# A nanobody and a bacterial phosphodiesterase

The target is a glycerophosphodiester phosphodiesterase family protein from Gammaproteobacteria.

Target sequence: MNKILNALCLLATAGAWAAPQLIAHRGGTGDAPENTLPAIKLALENNAEAIWVTVQLSRDGVPVLYRSSDLSALTNSEGKVSSLTAAELAKVDAGWKWGDDSHPWRGKQATIPTLQSVLQQWPHTFFYI

Starting nanobody, numbered sequentially along the chain: QVQLQESGGGLVQAGGSLRLSCAASGRTSSIGPMGWFRQAPGKEREFVATVDRSGSTTVYADFVKGRFTLSRDNAKNMVYLQMNSLKPEDTAVYYCGATNIASIIESEAFYLYWGQGTQVTVSS

This is the structural model for those sequences.
């Protein structure tokens, strides 16, 4: 139990601007890949009062949700968010590396979403960037 | 489920003043920053000013240069744009915008809620 809580605290400090929902109120990254629609959905189902997300700009200037400096950190792609369009990023699997050896979110449509789609899907939820 | 209603637009001579109001109604507890954008004929909507949820931090576009003052009254769910020293180039439809994102961001892409706009016309 302490090891899980410590891991959640470390994730919060690593993503200070873009901490996963776990850091704001509930553990989203414990149940789904950070900064994805499934993670936000699960955090809200677990009674998160607000959601902390990280925003970067795509090549075509569209705000999308992704924290790390390189897509290879969490996804089946590589390079910078700014090197791909939002449409290309929507096909990138952000659940690719999540979890243990079973990779339960791989191929489950946990892709990089646009900020607009997130705001529109949860218009009554307060978001931090 | 948030509605924004602008008021206070009109015709004014150059050098004059107007005060725009924006009333928020509905589920206002999820509103963060509120502010103003404007759109002149044939131009894209551009940022004017936005104030954060608490009313403590305000960001202004460079072209207003101390002529406009934005204030927020959370008890009434209102924002006010005091526009002084108006110029003909300030002529535009002024839109109230709001977002459920905490940070002030100048891009309209981050604003989820919009009013219908109020016309400001500054005659030379």
């Amino acid at each position: 139990m302490n090891k899980i809580l410590n891991a959640l605290c470390l994730l919060a400090t690593a993503g200070a601007w873009a901490a996963p929902q776990l850091i704001a109120h509930r553990g989203g990254t414990g149940d789904a890949p950070e900064n994805t629609l499934p993670a936000i959905k699960l955090a809200l189902e677990n009674n998160a009062e607000a959601i902390w997300v990280t925003v970067q700009l795509s090549r075509d200037g569209v705000p999308v949700l992704y924290r790390s400096s390189d897509l290879s950190a969490l996804t089946n792609s590589e390079g910078k968010v700014s090197s791909l369009t939002a449409a290309e990023l929507a096909k990138v699997d952000a659940g690719w590396k999540w979890g243990d050896d079973s990779h339960p979110w791989r191929g489950k449509q946990a892709t990089i979403p646009t900020l607009q789609s997130v705001l529109q899907q949860w218009p009554h939820t307060f978001f931090y960037i | 489920q948030v509605q924004l209603q602008e008021s206070g637009g009109g015709l004014v001579q150059a050098g004059g003043s107007l005060r725009l109001s924006c009333a928020a109604s509905g589920r206002t507890s999820s509103i963060g920053p509120m502010g103003w954008f404007r759109q002149a004929p044939g131009k894209e909507r551009e940022f004017v000013a936005t104030v954060d949820r608490s009313g403590s931090t305000t960001v202004y576009a460079d072209f207003v240069k101390g002529r406009f003052t934005l204030s927020r009254d959370n008890a009434k769910n209102m924002v006010y744009l005091q526009m002084n020293s108006l110029k003909p180039e300030d002529t535009a439809v002024y839109y109230c915008g709001a977002t459920n994102i905490a940070s002030i961001i100048e891009s309209e892409a981050f604003y989820l809620y919009w009013g219908q706009g109020t016309q400001v016309t500054v005659s030379s």

Every structure and every effect on binding here is a computational prediction, and none has been measured.

## CDR3 and CDR1 at the target surface

Does the I101→V variant, altered in CDR3, bind the target more tightly than the starting design?

Result: No, predicted binding is essentially unchanged. The binder's I101 rests against target L115, L119 and I129, a hydrophobic patch where a helix meets a loop. Valine, shorter by a methyl group, gives up L115 but keeps the others, which apparently suffices. The starting design remains the current lead.

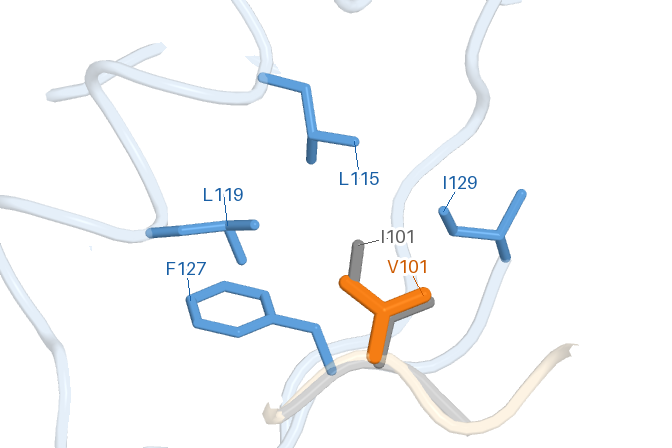
I101→V beside target L115, L119, F127 and I129, with the old side chain in gray, the new one in orange and target residues in blue. Here and below, any dashes link polar atoms that lie close in one sampled model; only those that persist from model to model count as bonds in the text.

How does G32→E in CDR1 rate: better binder, worse binder, or equivalent?

Result: A far worse binder, by prediction. The binder's G32 only grazes target F126, and with glutamate the complex cannot be modelled reliably. A charged side chain may fit poorly beside that aromatic ring, or the loop may need the flexibility of glycine. G32 stays.

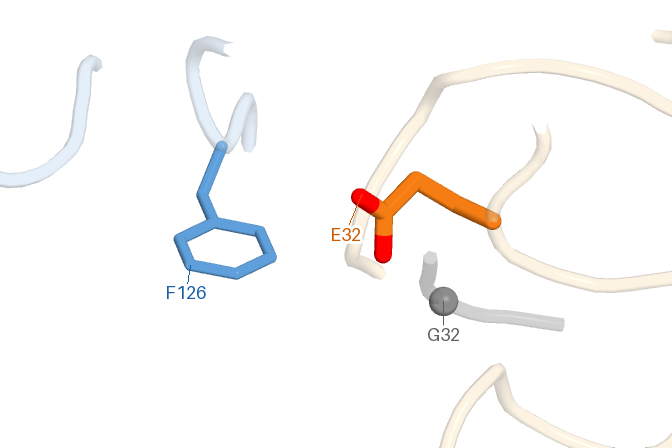
G32→E beside target F126.

Could Y113→V in CDR3 weaken the interaction with the target?

Result: Yes, it is predicted to weaken it. The binder's Y113 hydrogen-bonds to the backbone of target P123, whereas valine only brushes P123 and H124. Elsewhere, binder N100 picks up a hydrogen bond and packing with P123, and binder F110 trades target V55 and I129 for Q116. The lost tyrosine bond may contribute, though the rearrangement makes the cause hard to isolate. The mutation is dropped.

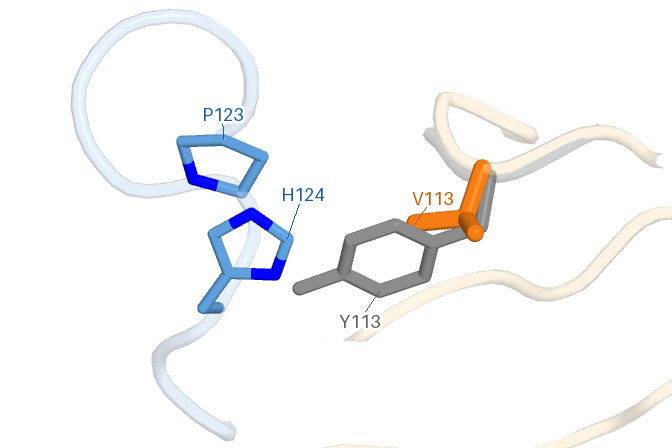
Y113→V near target P123 and H124, with the old binder superposed on the new pose.

## CDR3 along the target's F126 to I129 stretch

Is A102→L favourable or unfavourable for binding?

Result: Favourable, according to the prediction. Both alanine and leucine lie against target F126 and Y128 and form a main-chain hydrogen bond with F127. The larger leucine probably covers those aromatic rings more fully. Binder N100 and S103 also gain hydrogen bonds to the target backbone, at P123 and I129 respectively. Binder S30 switches from packing to hydrogen bonding with target H124, while binder L112 loses target Q120. This variant becomes the current lead.

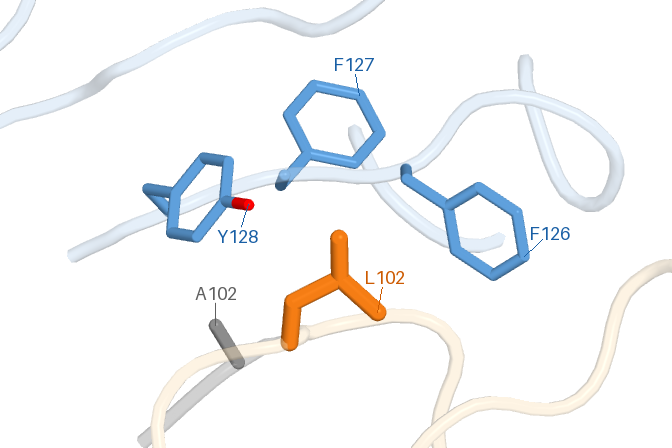
A102→L beside target F126, F127 and Y128.

Does the I104→L variant bind more tightly than the current lead?

Result: No, modelled binding is about the same. Neither side chain makes a lasting contact with the target, so exchanging one hydrophobic isomer for another has little to act on. Binder S30 regains its packing against target H124 without evident benefit. I104 is retained.

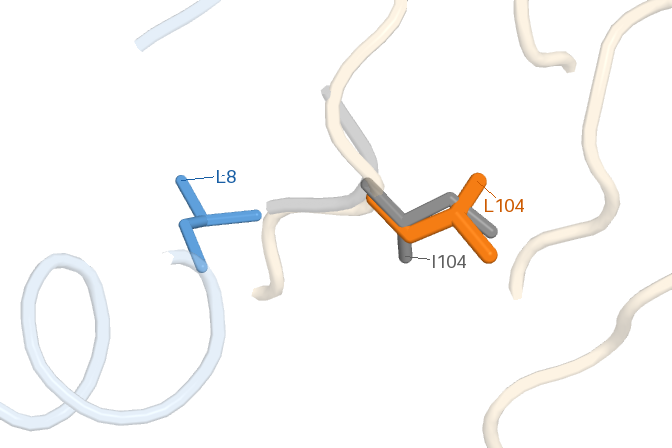
I104→L with target L8, the old binder superposed on the new pose.

Does S103→T make a better, worse or equivalent binder?

Result: A better binder, as computed. Serine and threonine both carry a hydroxyl, and both hydrogen-bond to the backbone of target I129. The only new contact is elsewhere, between binder L112 and target P123. Threonine's branched side chain favors an extended backbone, so it may steady this part of CDR3, although the contacts alone do not show that. T103 joins L102 in the current lead.

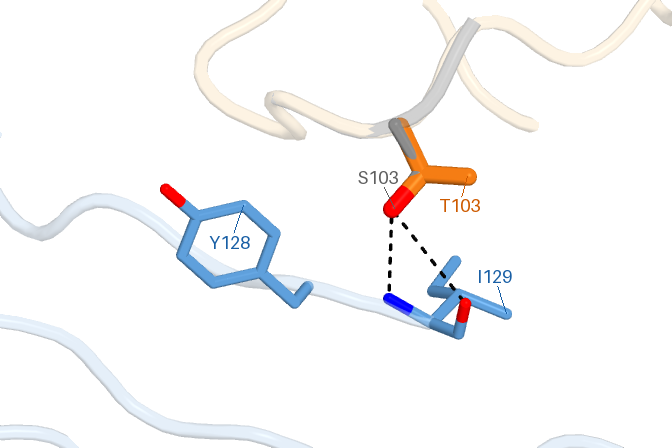
S103→T beside target Y128 and I129.

Could I101→Y weaken the interaction?

Result: Yes, the expected weakening is severe. Isoleucine fits among target L115, L119 and I129, but tyrosine leaves no trustworthy model of the complex. Since valine is tolerated here, the site seems to suit compact aliphatic side chains and to lack room for a large ring with a polar tip. The current lead keeps I101.

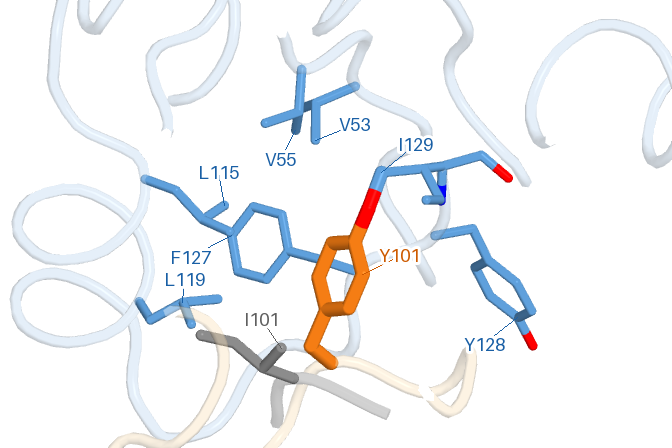
I101→Y among target V53, V55, L115, L119, F127, Y128 and I129.

## The H124 edge and the hydrophobic centre

Is R27→Y in CDR1 favourable or unfavourable?

Result: Neither; the prediction looks neutral. The binder's R27 both lies against target H124 and hydrogen-bonds to it. Tyrosine keeps the packing without the bond, and binder S30 gains a hydrogen bond to the backbone of target P123. Arginine's charge and its bond therefore seem dispensable, but with nothing gained, R27 stays.

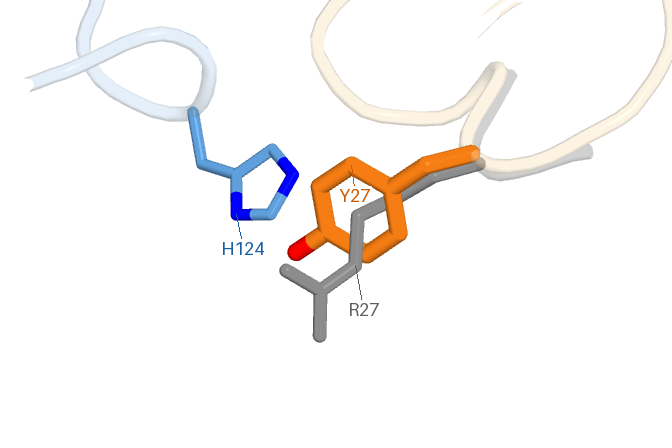
R27→Y beside target H124.

Does the F110→W variant, altered in CDR3, bind more tightly than the current lead?

Result: No; predicted binding is much weaker. The binder's F110 sits against target V55, L115 and I129. Tryptophan keeps all of these and also reaches P63, so the contacts do not explain the loss. The bulkier ring may strain the fit, and touching more of the target need not mean fitting it better. F110 is kept.

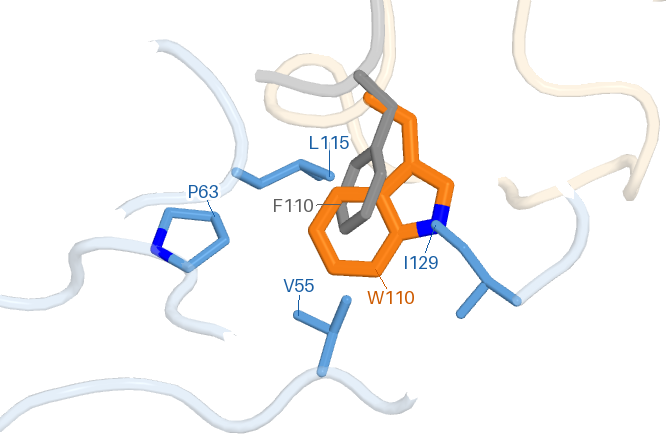
F110→W among target V55, P63, L115 and I129.

What about T103→P: better binder, worse binder, or equivalent?

Result: A much worse binder in the model. The hydrogen bond to the backbone of target I129 disappears, and proline leans on target Y128 instead. Proline has neither a hydroxyl nor a backbone NH to donate, and its ring restricts the chain. As serine and threonine both make the bond, its loss is a plausible cause. T103 remains.

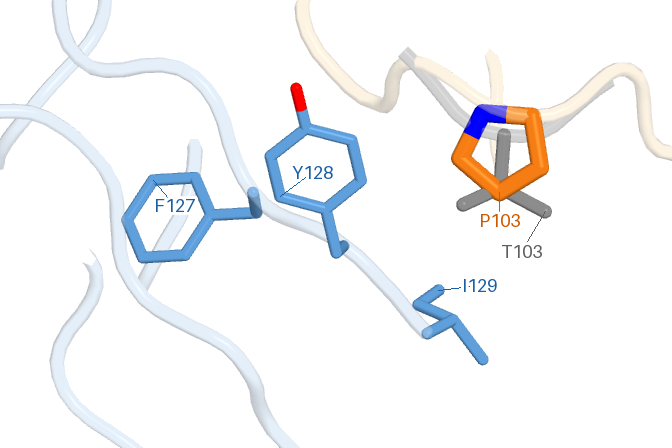
T103→P beside target F127, Y128 and I129.

Could L102→P weaken the interaction?

Result: Yes, it is predicted to weaken it greatly. Binder L102 covers target F126 and Y128 while its main chain pairs with F127, and with proline no dependable binding arrangement emerges. Lacking an amide hydrogen, proline probably disrupts the strand-like pairing that both alanine and leucine support. The current lead is unchanged.

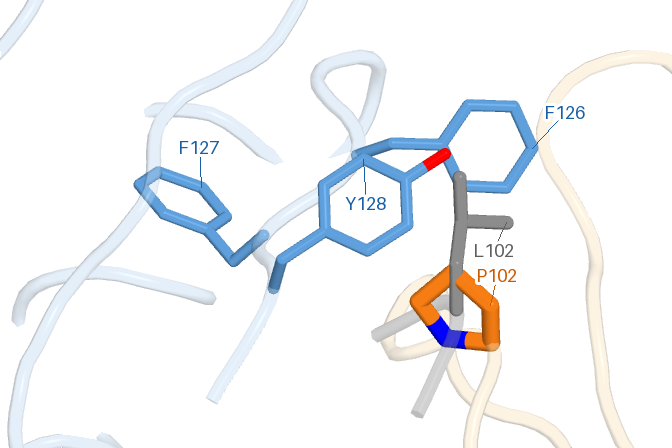
L102→P beside target F126, F127 and Y128.

## Around target H124, P63 and F126

Is R27→G favourable or unfavourable?

Result: Neither; computed binding stays similar. Glycine gives up both the packing and the hydrogen bond with target H124, and the binder settles in a somewhat different position. Together with the tyrosine variant, this suggests that the side chain at position 27 contributes little. The mutation is not carried forward.

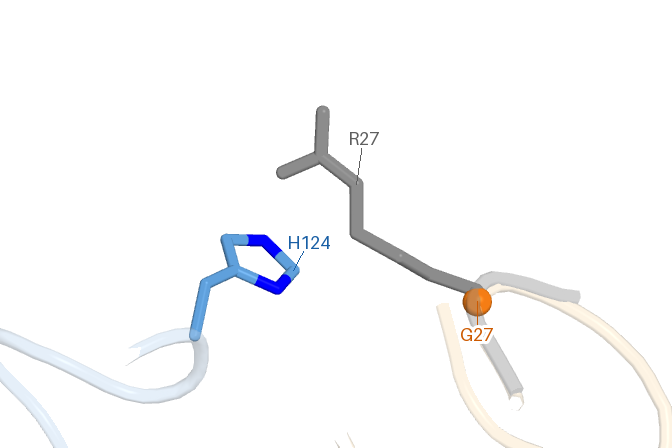
R27→G beside target H124.

Does the Y113→S variant bind more tightly than the current lead?

Result: No, binding is predicted to be essentially unchanged. In the current lead, binder Y113 only skims target P123, and serine has no consistent contact. Binder I101, A109 and F110 lose their contacts with target L115, P63 and V55 respectively, at no clear cost. Why is serine tolerated when valine was not? Valine replaced a tyrosine that still hydrogen-bonded to P123, so there may now be less to lose. Y113 stays.

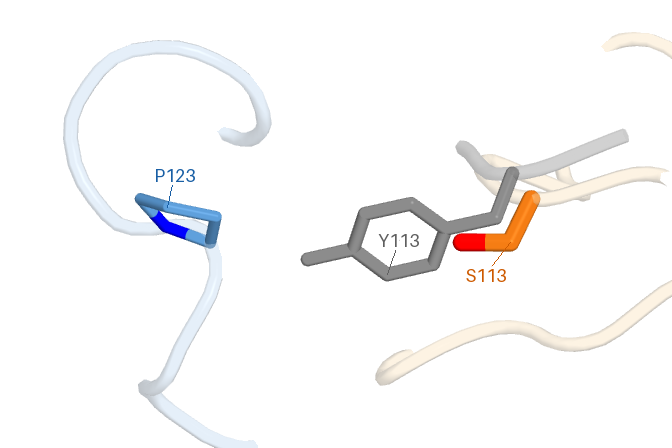
Y113→S near target P123.

Is the A109→L variant, altered in CDR3, a better, worse or equivalent binder?

Result: A better binder, by prediction. Alanine and leucine both touch target P63, which sits in a strand. The partner is the same, but leucine's longer side chain probably buries more of the nonpolar proline ring, much as enlarging alanine seems to help at position 102. This variant becomes the current lead.

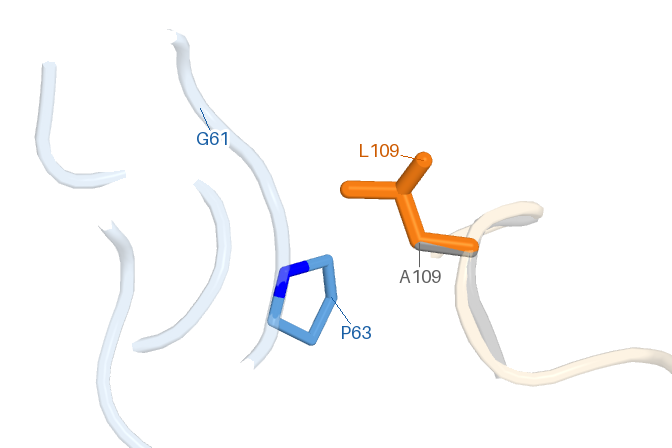
A109→L near target G61 and P63, with the old binder superposed on the new pose.

Could L102→I weaken the interaction?

Result: Unlikely; modelled binding stays similar. Isoleucine preserves the contacts with target F126 and Y128 and the main-chain bond to F127. The position appears to reward hydrophobic bulk and an available backbone NH, wherever the side chain branches. L102 is retained.

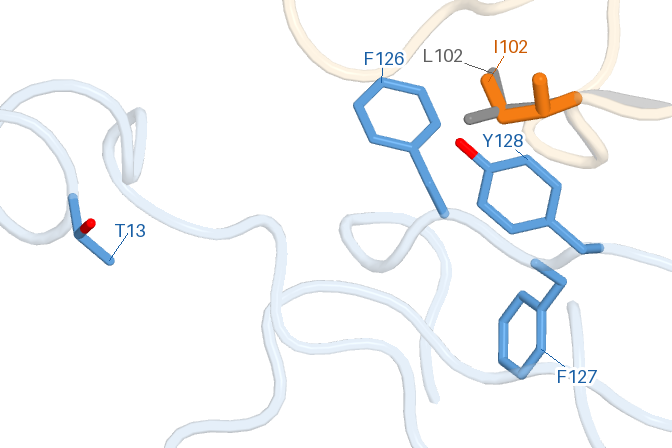
L102→I with target T13, F126, F127 and Y128.

Is S30→G in CDR1 favourable or unfavourable?

Result: Neither; it is predicted to be neutral. Binder S30 touches and hydrogen-bonds to target H124, while glycine makes only glancing contact with P123, H124 and F126. The binder repositions, and its N100 comes to rest against target P123. As at position 27, a bond to H124 seems expendable. S30 stays.

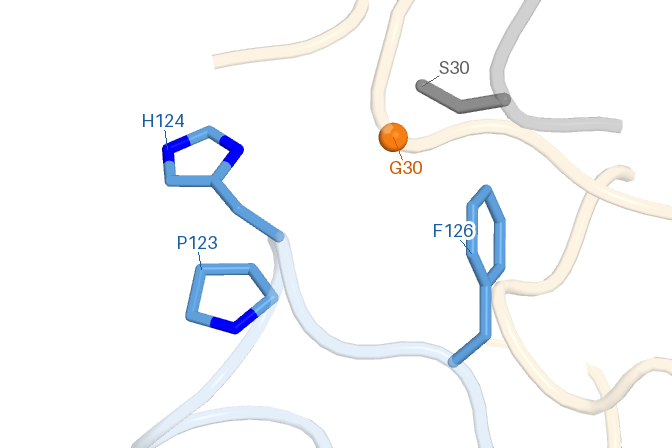
S30→G near target P123, H124 and F126.

## The complex and what the target wants

The best design overall carries A102→L, S103→T and A109→L. It is predicted to bind far better than the starting nanobody, and its interface is modelled with confidence.

Final sequence: QVQLQESGGGLVQAGGSLRLSCAASGRTSSIGPMGWFRQAPGKEREFVATVDRSGSTTVYADFVKGRFTLSRDNAKNMVYLQMNSLKPEDTAVYYCGATNILTIIESELFYLYWGQGTQVTVSS

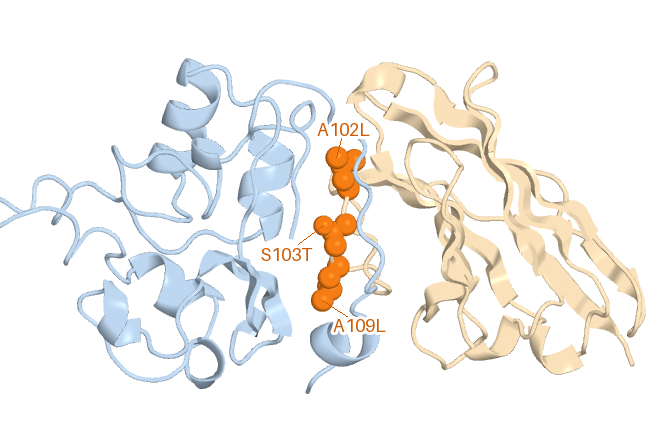
The whole final complex, with the target in pale blue, the binder in pale orange and the side chains that differ from the start as orange spheres.

The predictions favor a CDR3 that follows the target's backbone from W122 to I129. Binder N100, never mutated here, hydrogen-bonds to the main chain at W122, P123, T125 and F127. Binder position 102 pairs with F127 and does best with leucine or isoleucine against F126 and Y128. Position 103 favors a small hydroxyl-bearing residue bonded to I129, threonine more than serine.

Beside that stretch, the modelled target rewards well-sized hydrophobic side chains. These are isoleucine or valine at binder position 101 against L119 and I129, phenylalanine at 110 against V55, L115 and I129, and leucine at 109 over P63. Binder I105 and L112 extend this nonpolar cover, though neither is tested.

The predictions argue against proline at binder positions 102 and 103, tyrosine at 101, tryptophan at 110 and glutamate at 32. Valine at 113 is also unfavourable in the starting design, where tyrosine bonds to the target. Positions 27, 30 and 104 tolerate the individual mutations tried, so the computed gains lie mainly in how CDR3 meets the target's backbone and its nonpolar surface.